Fitting a nanobody to a mixed surface on a helix-turn-helix protein

A surface that mixes nonpolar patches with charges of both signs poses a double problem: a binder must cover the greasy parts while leaving each charge either a partner or access to water. The target here, a helix-turn-helix protein from the Terrabacteria group, presents such a site to a nanobody. Every structure and outcome below comes from computation, with nothing measured.

Target sequence: MNAIELKCRREALGLSRDALADTLGVAEKSITRWEFGKNPPRDWSWIDSAMTRLEDYRERLVEELIAETLRVHEQAGAALMLTYASRGSFYRWLPEMEEPDMGDGIEVIPVELHRAATAEAARRLRVSHGLHAVIEAVPTPQEREGAGS

Starting nanobody: DVQLVESGGGLVQAGGSLRLSCAASGFISLGAIMYWGRQAPGKGREWVSDIIVKTDSTYYASSVKGRFTISRDNAKNTLYLQMNNLKPEDTALYYCVKAEPTVTQLTDVWGQGTQVTVSS

Computed backbone of the complex, before any changes:
Amino acid sequence: MNAIELKCRREALGLSRDALADTLGVAEKSITRWEFGKNPPRDWSWIDSAMTRLEDYRERLVEELIAETLRVHEQAGAALMLTYASRGSFYRWLPEMEEPDMGDGIEVIPVELHRAATAEAARRLRVSHGLHAVIEAVPTPQEREGAGS
Amino acid sequence: DVQLVESGGGLVQAGGSLRLSCAASGFISLGAIMYWGRQAPGKGREWVSDIIVKTDSTYYASSVKGRFTISRDNAKNTLYLQMNNLKPEDTALYYCVKAEPTVTQLTDVWGQGTQVTVSS
Repeated sequence: MNAIELKCRREALGLSRDALADTLGVAEKSITRWEFGKNPPRDWSWIDSAMTRLEDYRERLVEELIAETLRVHEQAGAALMLTYASRGSFYRWLPEMEEPDMGDGIEVIPVELHRAATAEAARRLRVSHGLHAVIEAVPTPQEREGAGS
Repeated sequence: DVQLVESGGGLVQAGGSLRLSCAASGFISLGAIMYWGRQAPGKGREWVSDIIVKTDSTYYASSVKGRFTISRDNAKNTLYLQMNNLKPEDTALYYCVKAEPTVTQLTDVWGQGTQVTVSS
């Protein structure tokens, strides 16, 4: 793997450099240096492995989102998909994403990945199934109390 | 499936204390957040405090932080709210909620609430 390949894979996942840095447990400036090619990492192999596992996870998440949305639609007629507006909300509702079981080199699953997967699932539902799902953010307990009065 | 029943409300003088209980009649998933809300007469609902079931992490509204403490007793399947240094503005119907998101729904269970009245 090389600098431009890392940039392409990161952008394809919908991740900022800051989000990928958090995911890999490195400083954001390390991502910047690697992508500009001036200070390559000593070893690309662990980065390539982590990116591959992250890409595989995203694809599984997209497929799970599609399958569950179709199941609920068939049973109840609903066409709603939920994601998260912020990192704080994401980790508050899904704390396991801050300690994911993803192997060495993946410290967290970032909320940007979940939003990108949700958007891709919605696109596939529209294109392949003719289903127009609405995407909404899960409200925090605080937002839920303020929104429903 | 799960039902929530609050108790422990009542009339108390300003500066006093109460402990609210929310008894759950069923399994509480690790994916849930349990929380206390309140509603004063003629006002909108207000979030008070929540606890993340998986981690026991707690969060508080700024108006109650340092005075109220949320906790759980897993063996009794009960959520608590310890309320200290009560003020007249704390007067409200207090209710507990179990919330659990899925990829397509936020599934909520609501208690009926218990009245807290703080006299000056």

Numbering is sequential along each chain and follows no antibody scheme. All changes are in the nanobody, and each candidate is compared with the parent, the best design so far.

The first candidate makes the change V103L in CDR3, where valine rests against target L65 and E68 and forms a backbone hydrogen bond with target L82. It is superior by the score and becomes the parent. Leucine keeps the bond and lies against target E64 and L65, so its longer reach probably suits this helix better.

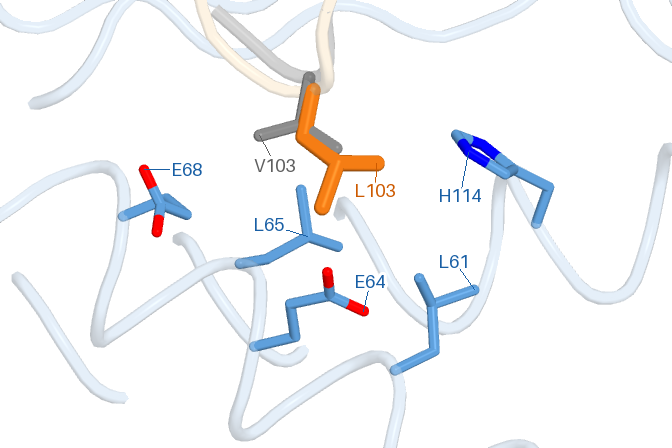
V103L beside target L61, E64, L65, E68 and H114, with the old side chain gray, the new one orange and target residues blue. The close-ups each come from a single predicted structure, whose polar contacts are dashed; the text follows the consensus of the predictions, so the two can differ.

P101F replaces a CDR3 proline that contacts target W93 and V138. The candidate is expected to be a weaker binder, and proline stays. Phenylalanine adds contacts with target L82 and Y84, but the backbone bond between binder L103 and target L82 disappears. The larger ring may gain its contacts by displacing the loop.

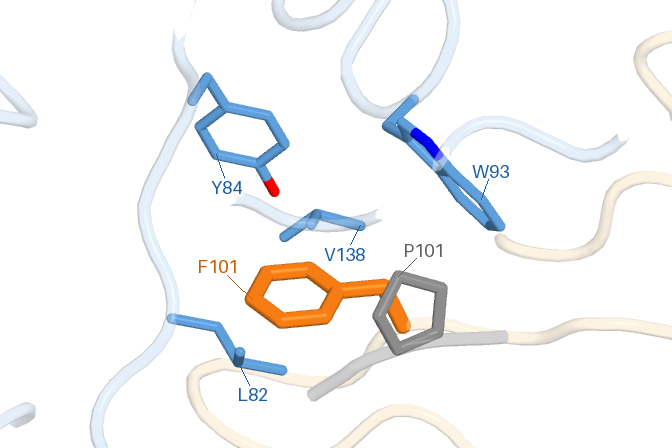
P101F with target L82, Y84, W93 and V138.

T104Y and D108Y come together in CDR3. The threonine touches target E68 and T69, and the aspartate forms a salt bridge with target R144. The pair is far inferior by the score and is dropped. No reliable pose is predicted; added bulk or the lost charge could be responsible.

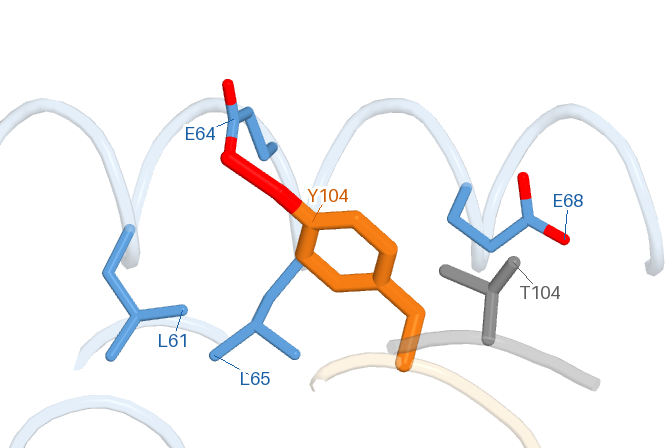
T104Y with target L61, E64, L65 and E68, the parent overlaid on the candidate's pose.

Another candidate combines D50T in CDR2 with A99G in CDR3. The aspartate pairs with target R92 and touches P141, while the alanine sits against target W93. A much weaker binder is expected, and neither change is kept. The model cannot place the nanobody with confidence. Losing the salt bridge is a plausible cause, though glycine may also loosen CDR3.

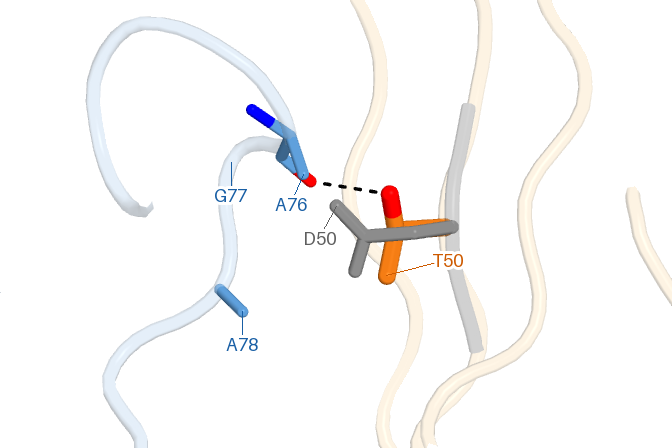
D50T with target A76, G77 and A78, the parent superimposed on the candidate's pose.

D50M alters the same partner of target R92, this time alone. It is far inferior by the score, so aspartate remains. Again there is no dependable pose. Methionine and threonine differ in size and polarity but are both neutral, which suggests that this position needs its negative charge.

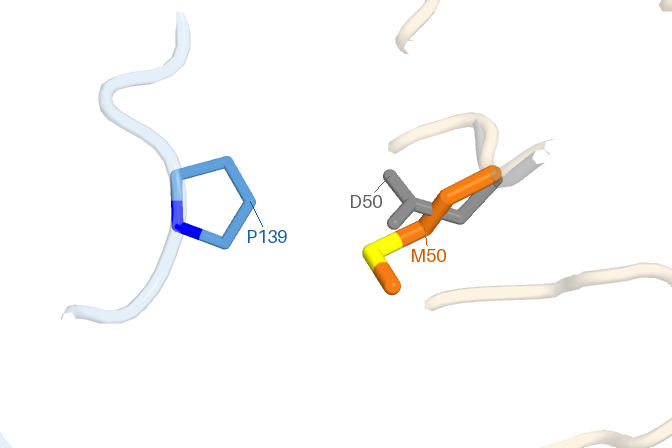
D50M with target P139, the parent overlaid on the candidate's pose.

K54R and S57R place two arginines in CDR2. The lysine touches target P95 and forms a salt bridge with E96, whereas the serine has no steady contact. This candidate is expected to be a stronger binder, and both changes carry forward. Binder R54 keeps the lysine's interactions and also lies against target E96, while binder R57 just grazes target E98. More positive charge probably suits this acidic stretch, although neither change can be credited separately.

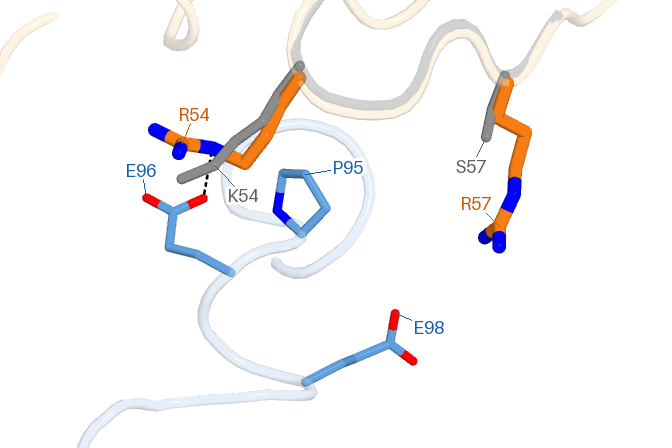
K54R and S57R with target P95, E96 and E98.

L103I exchanges the CDR3 leucine beside target E64 and L65 for its isomer. The result is inferior by the score, and leucine is retained. Isoleucine keeps those contacts and the backbone bond and even adds target E68, so the contacts do not explain the decline. Like valine, it branches next to the backbone, a shape that may fit less comfortably here.

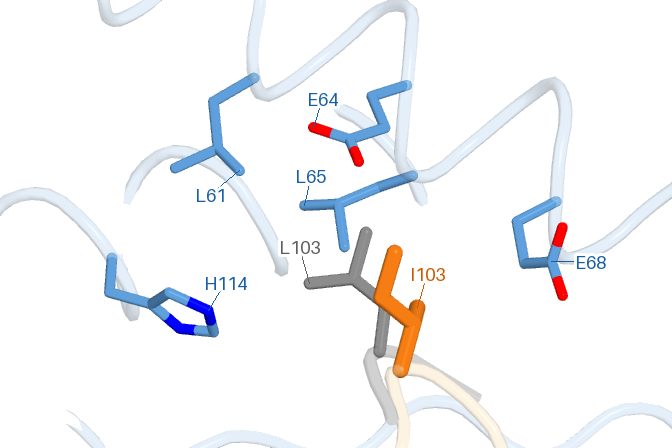
L103I among target L61, E64, L65, E68 and H114.

A99S adds a hydroxyl to the CDR3 alanine that meets target W93. The candidate is superior by the score and takes over as parent. Serine still touches the tryptophan and gains a hydrogen bond to target R144. A polar group of little bulk may suit the neighbourhood of this arginine, whether or not that particular bond is decisive.

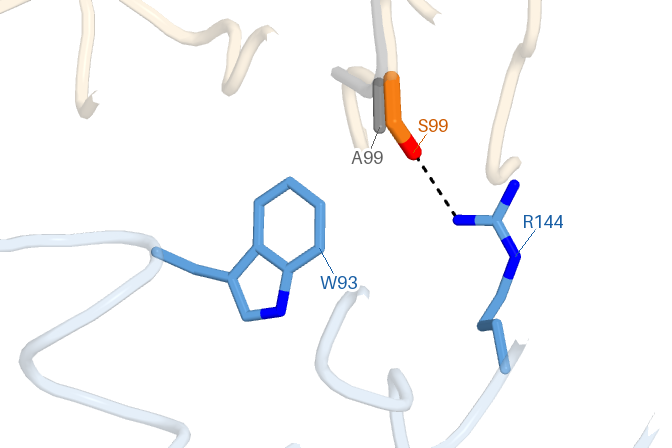
A99S with target W93 and R144.

P101F and L103I are now combined, replacing the proline against target W93 and V138 and the leucine against target E64 and L65. The combination is expected to be a much weaker binder and is set aside. Phenylalanine adds target L82 to the proline's contacts, but isoleucine touches only target E68 and lacks the backbone bond. Both candidates with F101 lose that bond, supporting the idea that the ring shifts the loop.

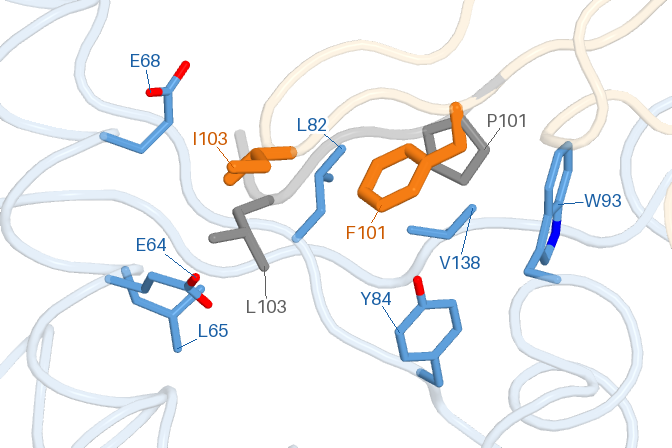
P101F and L103I with target E64, L65, E68, L82, Y84, W93 and V138.

I52S in CDR2 accompanies Q105E in CDR3. The isoleucine rests on target P95, and the glutamine only brushes target V72 and L82. The score is essentially unchanged, and the parent stands. Serine makes faint contact with target P95, as glutamate does with target L82, suggesting that both positions are peripheral. The bond from binder S99 to target R144 also vanishes, so it may not fully explain the advantage of A99S.

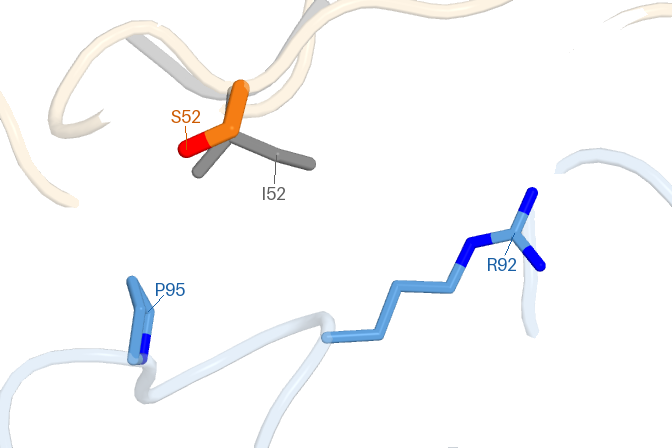
I52S with target R92 and P95.

Y59W and L106I alter a CDR2 tyrosine lying against target R92 and a CDR3 leucine touching target V138, P139 and R144. This candidate is inferior by the score and is not kept. Tryptophan preserves the tyrosine's contact, while isoleucine holds target V138 but trades P139 and R144 for L82. That shift may be the cost, although the larger ring could contribute too.

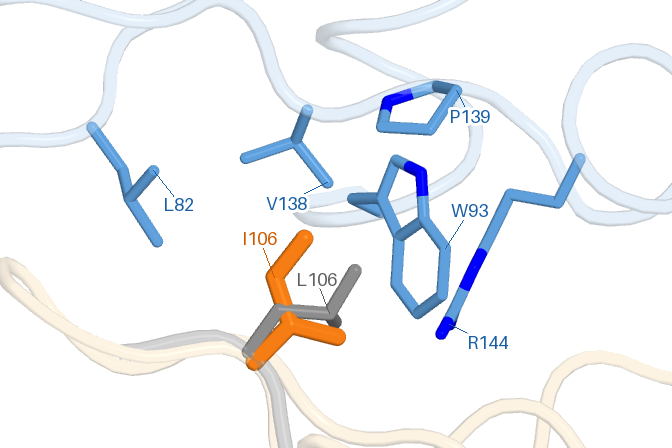
L106I with target L82, W93, V138, P139 and R144.

Y35Q replaces a CDR1 tyrosine that contacts target P141 and E145 and hydrogen bonds to the latter. Predicted binding is about the same, and the parent keeps its tyrosine. Glutamine touches only target P141. Perhaps the loss matters little because framework residues of the nanobody also engage target E145.

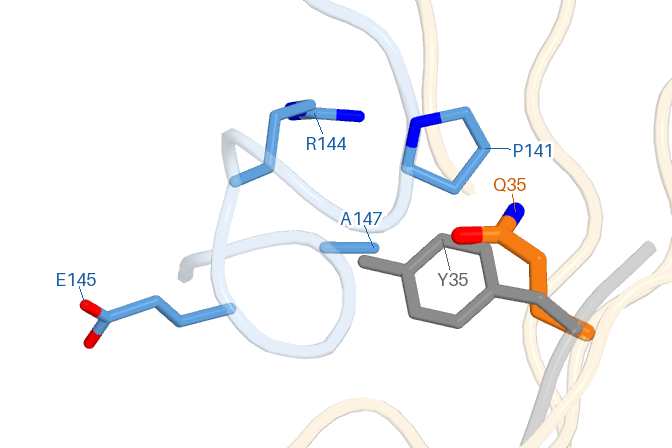
Y35Q with target P141, R144, E145 and A147.

D108N turns the CDR3 aspartate paired with target R144 into a neutral amide of similar shape. The candidate is expected to be a far weaker binder and is discarded. A hydrogen bond replaces the salt bridge, and binder L106 loses contact with the same arginine. With size nearly constant, charge is the likely explanation.

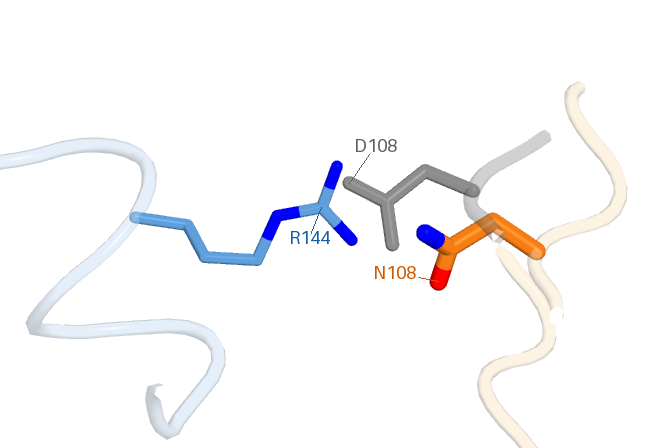
D108N with target R144.

I33W in CDR1 and L106Y in CDR3 introduce two aromatic side chains. The isoleucine contacts target R92, W93 and P141, and the leucine contacts target V138, P139 and R144. By the score the pair is far inferior, leaving the parent in place. No trustworthy pose emerges. Either ring, or both, may be too large for the available space.

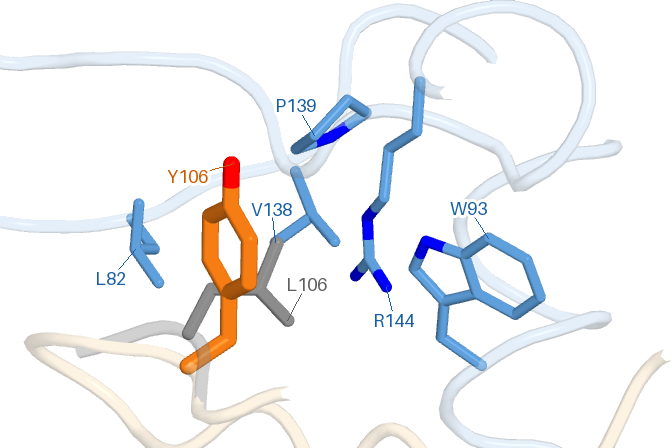
L106Y with target L82, W93, V138, P139 and R144.

D108E lengthens the acidic partner of target R144 by one methylene group. It is far inferior by the score, and aspartate stays. Glutamate retains the salt bridge and lies against the arginine, while binder S99 loses its hydrogen bond there. That bond was lost earlier without penalty, so the contacts explain little. Taken with D108N, the result suggests that reach matters as well as charge.

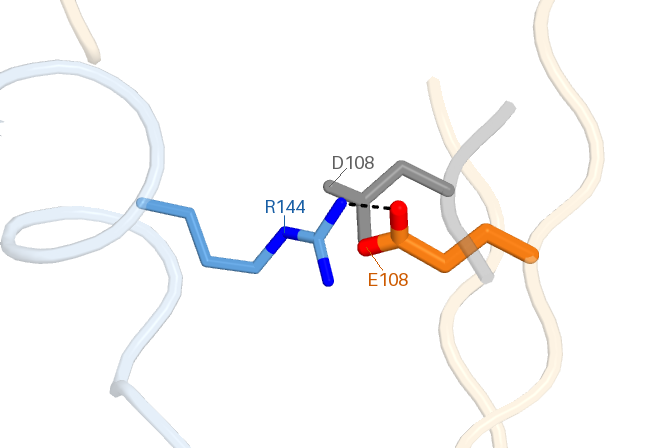
D108E with target R144.

S99V and L106E change two CDR3 neighbours of target R144. The serine hydrogen bonds to it and touches target W93, while the leucine lies against it and target V138 and P139. A much weaker binder is expected, and neither change is adopted. The pose is too uncertain to interpret, but valine may crowd a small space, or glutamate may be poorly accommodated on a largely nonpolar patch.

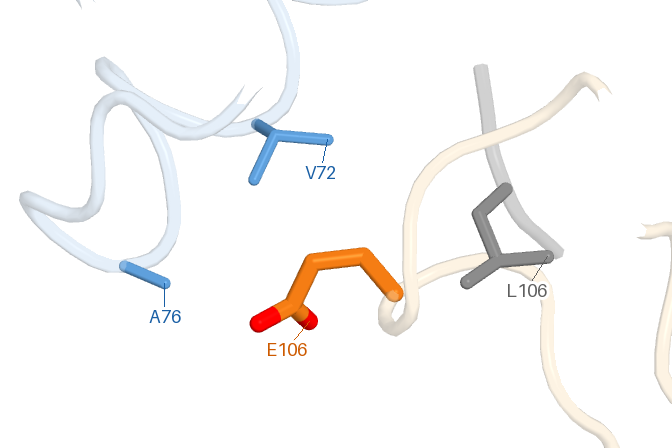
L106E with target V72 and A76, the parent superimposed on the candidate's pose.

The best design overall carries V103L, K54R, S57R and A99S. It is far superior to the start by the score, and its confidently predicted interface includes a salt bridge between binder R57 and target E98.

Final nanobody: DVQLVESGGGLVQAGGSLRLSCAASGFISLGAIMYWGRQAPGKGREWVSDIIVRTDRTYYASSVKGRFTISRDNAKNTLYLQMNNLKPEDTALYYCVKSEPTLTQLTDVWGQGTQVTVSS

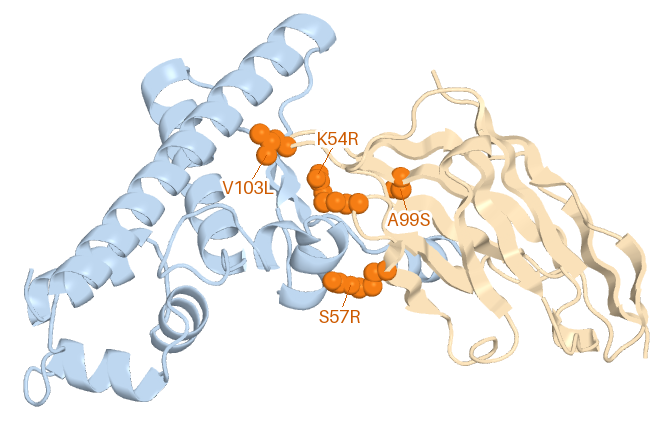
The whole final complex, with the target pale blue, the nanobody pale orange and side chains that differ from the start as orange spheres.

The predictions favor a binder that answers this target's charges precisely. Aspartates at binder positions 50 and 108 meet target R92 and R144, and arginines at 54 and 57, tested only together, face target E96 and E98. In CDR3, the preferred residues are a small, polar serine at 99, proline at 101 against target W93 and V138, and leucine at 103 with its backbone bonded to target L82. Binder I33 and L106 supply moderately sized nonpolar side chains, though neither is tested alone. Framework R45, W47 and Y95 surround target E145 and are never varied, while binder positions 35, 52 and 105 appear more tolerant.

The predictions disfavor neutralizing either aspartate, lengthening the one at 108, branching next to the backbone at 103, and placing a large ring at 101. At this site, extra contacts seem to count for less than well-placed charges and an undisturbed CDR3.